# Editing a nanobody against a Roseateles HEPN domain protein

The target is a HEPN domain-containing protein from Roseateles.

Target sequence: MAITHRDLLRLAVRQAMTPTEPWRRSAISRAYYAAFHRCLLWEKALPHKSRVKTSGGAHKQLIDRLLAPHPACGPLVAKRSKDLGELLAVQRDRRVDADYRLKKQISATDLARQMAQAAAVLKACER

Starting nanobody, numbered sequentially rather than by an antibody scheme: QVQLVESGGGLVQAGGSLRLSCAASGSISGANFVGWYRQAPGKQRELVAVIIINGIIMYADSVEGRSTISSDNAKNTVYLQLSSLKPEDTAVYYCNAEKPKGLLSPTFESYWGQGTQVTVSS

The two are predicted to dock like this:
Amino acid sequence: MAITHRDLLRLAVRQAMTPTEPWRRSAISRAYYAAFHRCLLWEKALPHKSRVKTSGGAHKQLIDRLLAPHPACGPLVAKRSKDLGELLAVQRDRRVDADYRLKKQISATDLARQMAQAAAVLKACER
Amino acid sequence: QVQLVESGGGLVQAGGSLRLSCAASGSISGANFVGWYRQAPGKQRELVAVIIINGIIMYADSVEGRSTISSDNAKNTVYLQLSSLKPEDTAVYYCNAEKPKGLLSPTFESYWGQGTQVTVSS
């Protein structure tokens, strides 16, 4: 493995310290991918995989699986999985704006929220 | 419930310094970020500096190299040190904290102070 989700977050932090919108957009994107890849690892370690039928791209499929955890995982893990799915979904929306919506202004506040939520995902996955 | 109270604003000569304080009542533990915004007359409120959860600090380009944000957890207080002040720094400075509504909630509750006026004269 050449890099990890920790490297992606580290890159996002460095990009966030450059105070222009292009770097802000890049940081939002890298922070999302850090959270996305950490959630993949967290899901892989679950005792039971989601049964939901999924379609679309890898991002949508992961979010859908997290939002619909297998009941046998128990109520605490199921709640954690749904919470992670919700957090990942809002971060994905910011990444879509940052990567594709070139006419939309992306604020420093948007970046601060993205960085905080990516950190929350990584922390929640370590428990 | 979090209440934020700013202090330390005032009139200062260009080239001078000020230290703004934001005292929080209630816990800002678990906040996504805590920091400072400012709004000059006729302009949009803009970020000045924030401390993000896990210690990441962001500064606006306009104050980079001229500001330092820090916190004192024992006093539940966040500070903004402004130096080499310019007339363009004249604004109302607001303390802001944003907390998730629940531990992993994607939605937020945002808390704002009343603001402290900073006026920089030539």
């Amino acid at each position: 493995m050449a890099i990890t989700h920790r490297d992606l977050l580290r890159l996002a932090v460095r990009q966030a310290m450059t105070p222009t919108e292009p770097w802000r957009r890049s940081a939002i994107s890298r922070a999302y991918y850090a959270a996305f890849h950490r959630c993949l690892l967290w899901e892989k370690a679950l005792p039971h995989k989601s049964r939901v039928k999924t379609s679309g791209g890898a991002h949508k499929q992961l979010i859908d699986r997290l939002l619909a955890p297998h009941p046998a995982c128990g109520p605490l893990v199921a709640k954690r999985s749904k919470d992670l799915g919700e957090l990942l979904a809002v971060q994905r929306d910011r990444r879509v704006d940052a990567d594709y919506r070139l006419k939309k202004q992306i604020s420093a506040t948007d970046l601060a929220r993205q960085m905080a939520q990516a950190a929350a995902v990584l922390k929640a996955c370590e428990r | 419930q979090v209440q934020l109270v700013e202090s330390g604003g005032g009139l200062v000569q260009a080239g001078g310094s000020l230290r703004l304080s934001c005292a929080a009542s209630g816990s800002i533990s678990g906040a996504n970020f805590v920091g400072w915004y400012r709004q000059a007359p006729g302009k949009q409120r803009e970020l000045v500096a924030v401390i993000i959860i896990n210690g990441i600090i962001m500064y606006a380009d306009s104050v980079e190299g001229r500001s330092t944000i820090s916190s004192d957890n024992a006093k539940n207080t966040v500070y903004l040190q402004l130096s080499s002040l310019k007339p363009e720094d004249t604004a109302v400075y607001y303390c802001n904290a944003e907390k998730p509504k629940g531990l992993l909630s994607p939605t937020f509750e945002s808390y704002w102070g009343q603001g402290t006026q900073v006026t920089v004269s030539s």

All structures and effects on binding described here are computed, not measured.

## Trial 1

The edits p.Leu104Pro + p.Phe108Ile alter the binder's CDR3 loop, where Leu104 rests on target Asp83, Leu87 and Ala124, and Phe108 on target Arg113 and Gln117. Once they are made, the binder is predicted to grip far more loosely than the starting design, which remains the running best. Pro104 only grazes the target, Ile108 keeps just Gln117, and the binder shifts. Both replacements probably reach too little of these helices.

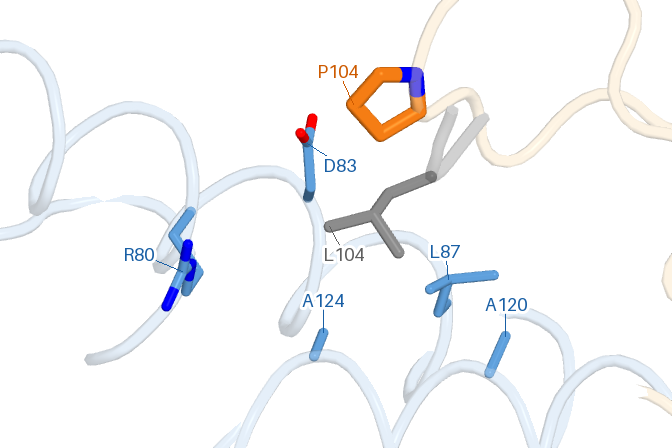
The p.Leu104Pro site, with the old side chain gray, the new one orange, and target residues including Asp83, Leu87 and Ala124 blue. The close-ups each come from a single predicted structure, whose polar contacts are dashed; some don't hold up in repeat predictions, and the text doesn't count them.

## Trial 2

In CDR2, p.Ile52Leu + p.Ile53Val changes two residues touching target Ala116; Ile52 also meets Ala112 and Met115. Calculations indicate that the pair is roughly neutral toward complex formation, and it is not kept. Both positions lose Ala116, while Leu52 retains its other partners, suggesting some tolerance for similar aliphatic side chains.

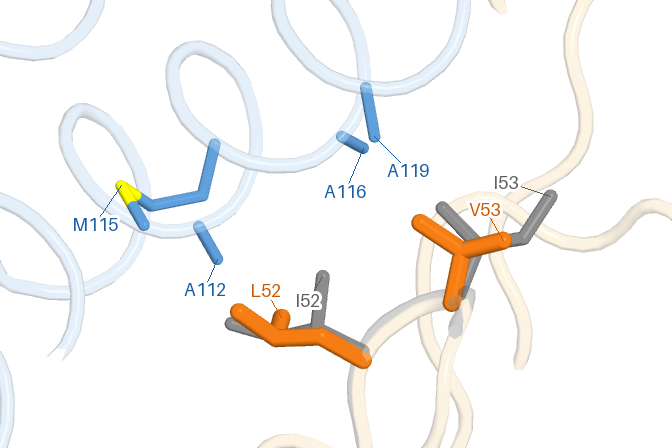
The edits p.Ile52Leu + p.Ile53Val beside target Ala112, Met115, Ala116 and Ala119.

## Trial 3

Also in CDR2, p.Ile57Pro + p.Met58Asn replaces an isoleucine that brushes target Met17 and a methionine lying against Ala108, Leu111 and Ala112. Predicted affinity improves, and this design becomes the running best. Pro57 makes no lasting contact, but Asn58 keeps target Ala108 and hydrogen-bonds to Arg24 and the Ala16 backbone. An amide can both donate and accept hydrogen bonds, which may suit this polar edge, although the proline could also contribute by restraining the backbone.

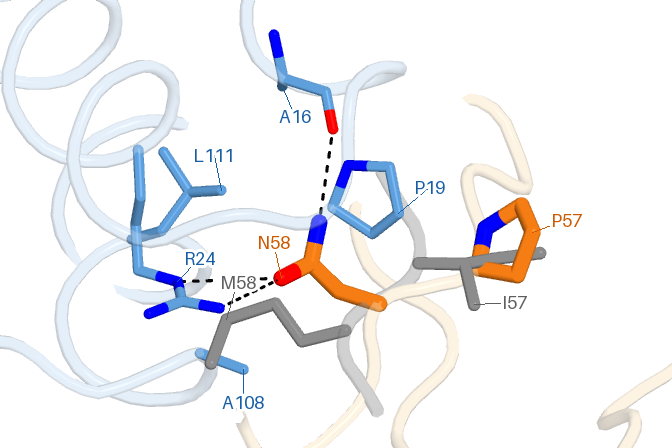
The edits p.Ile57Pro + p.Met58Asn near target Ala16, Arg24 and Ala108, with the old binder overlaid on the new pose.

## Trial 4

The pair p.Val50Trp + p.Pro106Leu enlarges two lightly engaged residues: CDR2 Val50, near target Ala108 and Thr109, and CDR3 Pro106, near Glu86, Leu87, Val90 and Gln117. The binder is expected to hold more loosely than the running best, so both edits are dropped. Trp50 settles against target Ala108, and Leu106 against Glu86 and Leu87, while binder Asn32, Leu47 and Ile56 each lose a contact. The added bulk may disturb neighboring packing.

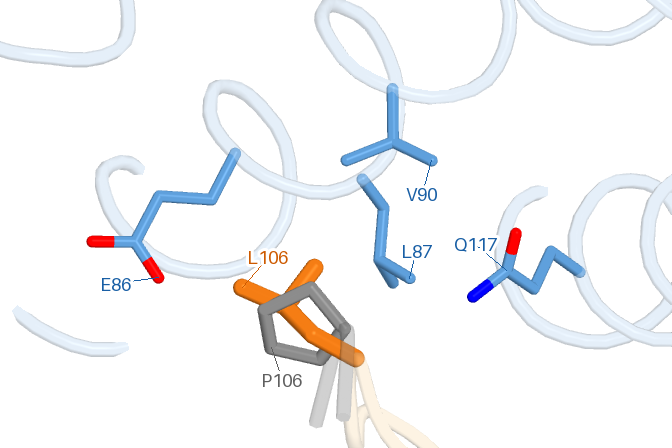
The p.Pro106Leu site with target Glu86, Leu87, Val90 and Gln117.

## Trial 5

Next, p.Asn32Pro + p.Phe108Leu changes CDR1 Asn32, which touches target Arg113 and Ala116, and Phe108, which covers Arg113 and Gln117. Calculations indicate that this strongly disfavors complex formation, and the running best stands. Pro32 meets target Ala116 and Ala120, and Leu108 keeps the ring's partners, but the binder docks differently. A constrained CDR1, the missing ring, or both could be responsible.

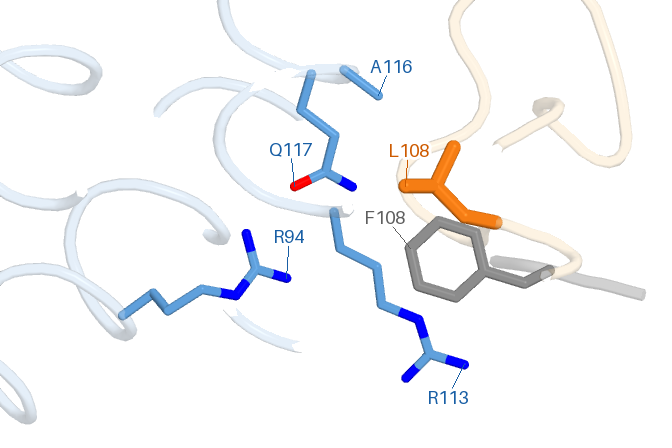
The p.Phe108Leu site with target Arg94, Arg113, Ala116 and Gln117.

## Trial 6

The edits p.Tyr59Trp + p.Ser105Ala affect glancing contacts: CDR2 Tyr59 with target Arg24, and CDR3 Ser105 with Leu87 and Gln117. Predicted affinity declines sharply from the running best, and neither edit is retained. Trp59 skims target Val13 and Met17, Ala105 keeps the serine's neighbors, and the binder shifts. These faint contacts do not explain so large a loss.

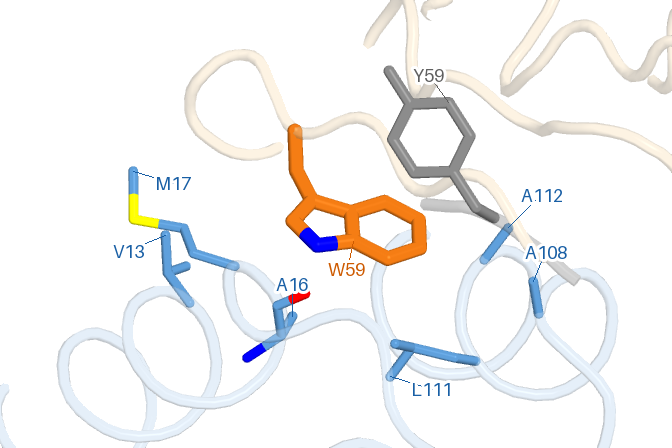
The p.Tyr59Trp site near target Val13, Ala16 and Met17, with the old binder overlaid on the new pose.

## Trial 7

All three loops change in p.Phe33Trp + p.Asn54Ile + p.Phe108Tyr. Phe33 sits on target Thr109 and Ala112, Asn54 grazes Val13, and Phe108 covers Arg113 and Gln117. With these edits, the modelled grip is far looser, and the running best stays. In a different pose, Trp33 meets target Ala112 and Met115, Ile54 reaches Leu9, Ala119, Leu122 and Lys123, and Tyr108 adds Ala116. Larger rings may fit the original site poorly, or the isoleucine may draw the binder elsewhere.

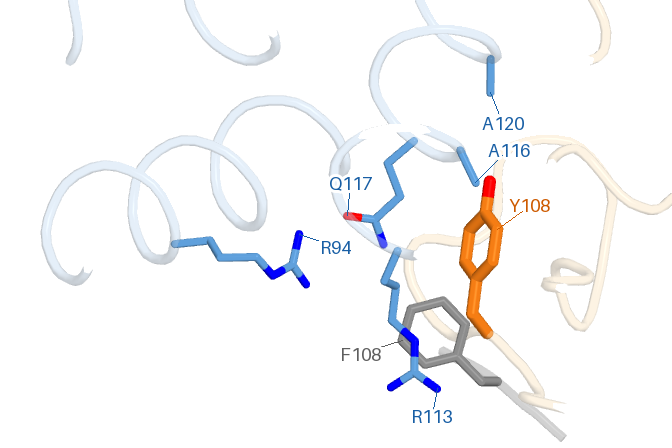
The p.Phe108Tyr site with target Arg113, Ala116 and Gln117.

## Trial 8

The pair p.Phe33His + p.Ser105Trp replaces the ring on target Thr109 and Ala112 and the serine bordering Leu87 and Gln117. Complex formation is computed to be strongly disfavored, and the pair is discarded. The binder cannot be placed reliably, so its contacts are unknown. A more polar ring at 33 or crowding at 105 is a possible cause.

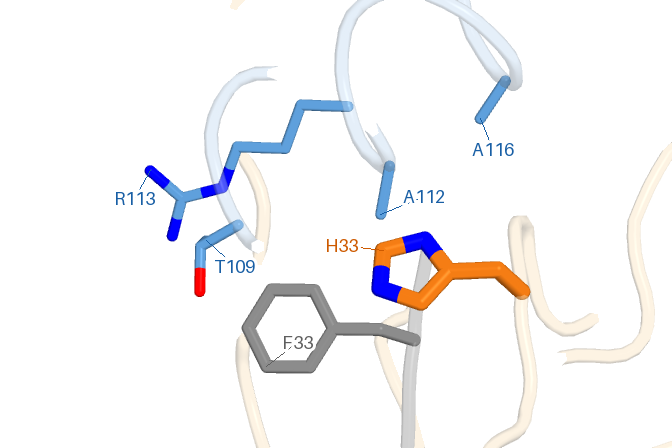
The p.Phe33His site with target Thr109, Ala112, Arg113 and Ala116.

## Trial 9

Before p.Ile52Thr + p.Pro106Val + p.Glu109Pro, binder Ile52 contacts target Leu111 and Ala112, Pro106 skims the patch around target Val90, and binder Glu109 has no stable partner. Predicted affinity falls below that of the running best, so the set is dropped. Thr52 keeps only target Ala112, Val106 lies against Glu86, Leu87 and Val90, and Pro109 remains unengaged. The contacts give no clear cause, though the new proline might distort CDR3.

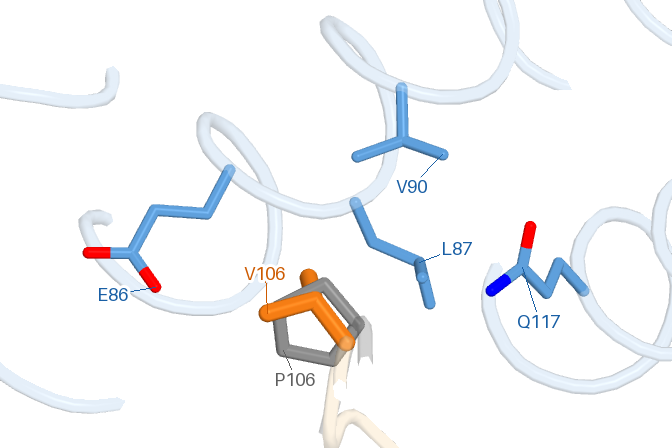
The p.Pro106Val site with target Glu86, Leu87, Val90 and Gln117.

## Trial 10

The edits p.Val50Phe + p.Pro106Tyr put rings where the binder lightly touches target Ala108 and Thr109, and the Val90 patch. The binder is then predicted to grip far more loosely, and the running best is unchanged. It adopts another orientation, with Phe50 on target Val13 and Met17, and Tyr106 on Leu87. As in trial 4, at least one of these positions seems short of room.

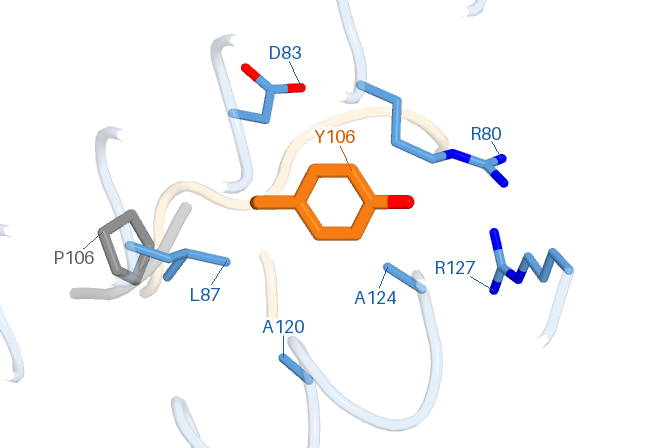
The p.Pro106Tyr site with target Asp83, Leu87 and Ala120, the old binder overlaid on the new pose.

## Trial 11

Within CDR3, p.Leu104Phe + p.Ser105Tyr + p.Phe108Asn replaces the leucine among target Asp83, Leu87, Ala120 and Ala124, the serine near Leu87 and Gln117, and the ring over Arg113 and Gln117. Calculations indicate that the set greatly disfavors binding, so it is not kept. The pose changes: Phe104 meets target Arg80 and Asp83, while Tyr105 and Asn108 hardly engage. Losing the nonpolar packing of both Leu104 and Phe108 is a plausible cause.

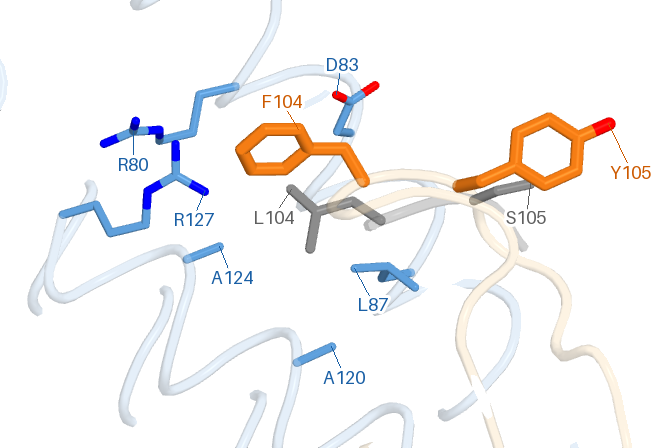
The edits p.Leu104Phe + p.Ser105Tyr with target Arg80, Asp83, Leu87 and Ala124.

## Trial 12

The pair p.Tyr59Phe + p.Leu103Met changes residues that just reach target Arg24 and Ala120, respectively. Computed affinity declines from the running best, and the pair is set aside. Phe59 forms a backbone hydrogen bond with target Arg14, and Met103 brushes Ala120 and Arg127. The contacts leave the decline unexplained, although both trials replacing Tyr59 remove its hydroxyl.

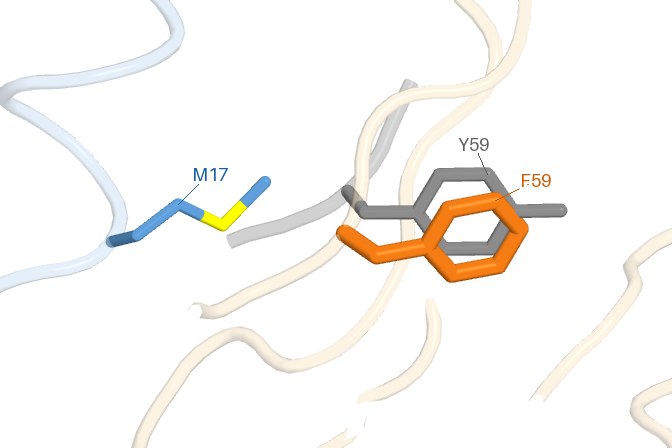
The p.Tyr59Phe site near target Met17, with the old binder overlaid on the new pose.

## Trial 13

The set p.Ile52Thr + p.Pro100Met + p.Leu103Pro alters Ile52, on target Leu111 and Ala112; CDR3 Pro100, which lacks a steady partner; and Leu103, which grazes target Ala120. The binder is now predicted to grip more tightly, and all three edits enter the running best. Met100 lies across target Leu87, Gln117 and Ala120, Thr52 keeps Ala112, and Pro103 stays peripheral. Framework Tyr37 regains a hydrogen bond to target Thr109. Flexible methionine plausibly fills unused space between two helices, but its contribution is not isolated.

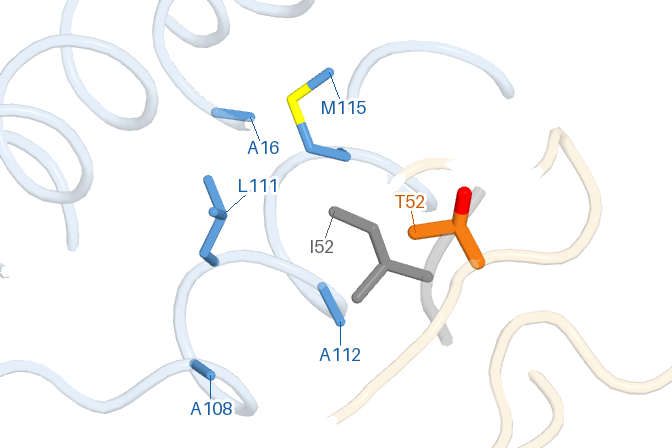
The p.Ile52Thr site with target Leu111, Ala112 and Met115.

## Trial 14

The edits p.Phe33Gln + p.Asn58Ser replace the ring on target Thr109, Ala112 and Arg113 and the amide bonded to Ala16 and Arg24. Calculations show complex formation to be much less favorable, and the running best stands. Gln33 keeps target Ala112 and hydrogen-bonds to the Arg113 backbone, while Ser58 retains only Ala108. Serine is probably too short to reproduce asparagine's bonds, and glutamine lacks the ring's broad nonpolar face.

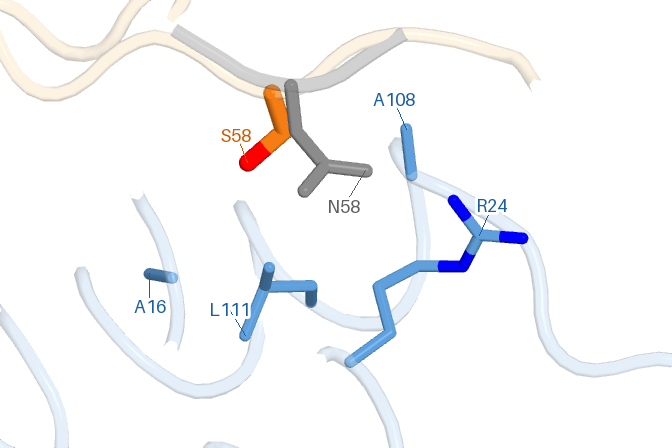
The p.Asn58Ser site with target Ala16, Arg24, Ala108 and Leu111.

## Trial 15

In p.Pro106Val + p.Thr107Ile, both old residues meet target Gln117, Pro106 through a backbone hydrogen bond and Thr107 only faintly. Predicted affinity is about level with the running best, which is retained. Val106 trades that bond for packing on target Glu86, Leu87 and Val90, while Ile107 makes no consistent contact. The gain and loss may cancel.

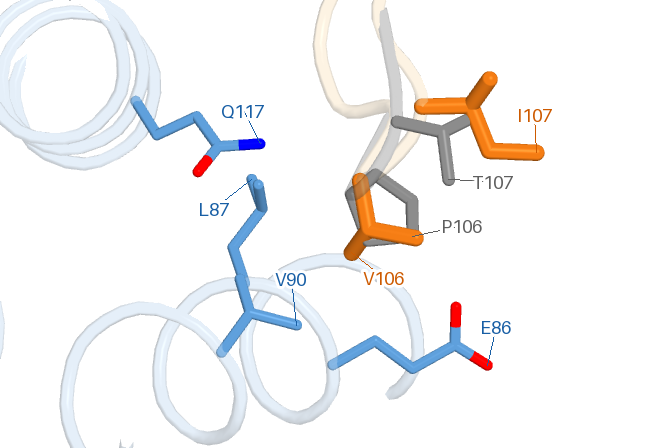
The edits p.Pro106Val + p.Thr107Ile with target Glu86, Leu87, Val90 and Gln117.

## Trial 16

The set p.Pro57Asp + p.Met100Phe + p.Leu104Val changes Pro57, now on target Met17, and Met100 and Leu104, which share target Leu87 and Ala120. With these edits, the expected grip is far looser, and they are dropped. The binder reorients: Asp57 only grazes target Val13, Phe100 loses Ala120, and Val104 merely skims Asp83 and Glu86. A charge beside nonpolar Met17, a rigid ring at 100 or shorter reach at 104 could each contribute.

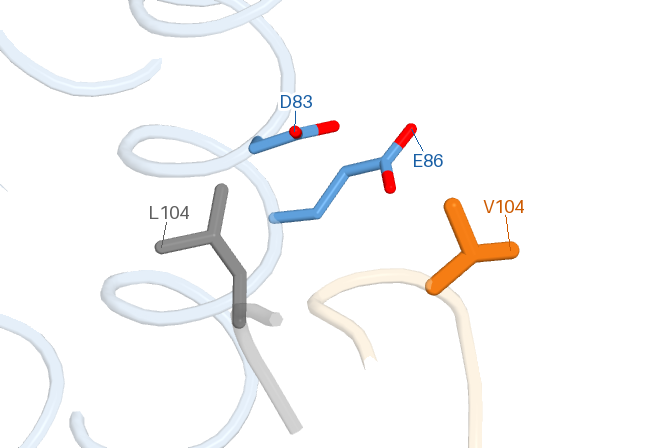
The p.Leu104Val site near target Asp83 and Glu86, with the old binder overlaid on the new pose.

## What the target wants from a binder

The overall best design carries p.Ile52Thr + p.Ile57Pro + p.Met58Asn + p.Pro100Met + p.Leu103Pro, from trials 3 and 13. It is predicted to bind far better than the start, with a confidently modelled interface.

Final sequence: QVQLVESGGGLVQAGGSLRLSCAASGSISGANFVGWYRQAPGKQRELVAVITINGIPNYADSVEGRSTISSDNAKNTVYLQLSSLKPEDTAVYYCNAEKMKGPLSPTFESYWGQGTQVTVSS

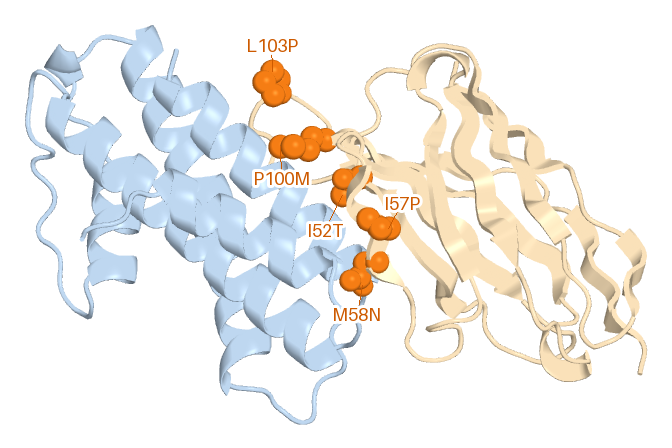
The final complex, with the target pale blue, the binder pale orange and side chains that differ from the start as orange spheres.

The predictions favor closely fitted nonpolar side chains along the target's helices: phenylalanines at binder positions 33 and 108 over the stretch from target Thr109 to Gln117, and Met100 and Leu104 against target Leu87 and Ala120. Polar contacts complete the interface. Binder Asn58 bonds to target Ala16 and Arg24, and binder Tyr37 to target Thr109, while binder Asp61 and Glu98 form salt bridges with target Arg24 and Arg113, respectively.

Modest changes at binder positions 52, 53, 106 and 107 can be tolerated. The predictions discourage replacing Phe33, Asn58, Tyr59, Leu104 or Phe108, placing large rings at 105, or enlarging 50 and 106 together. Because every trial combines edits, these preferences remain inferences. New contacts alone are not enough: every design that docks in a different pose is predicted to bind far worse.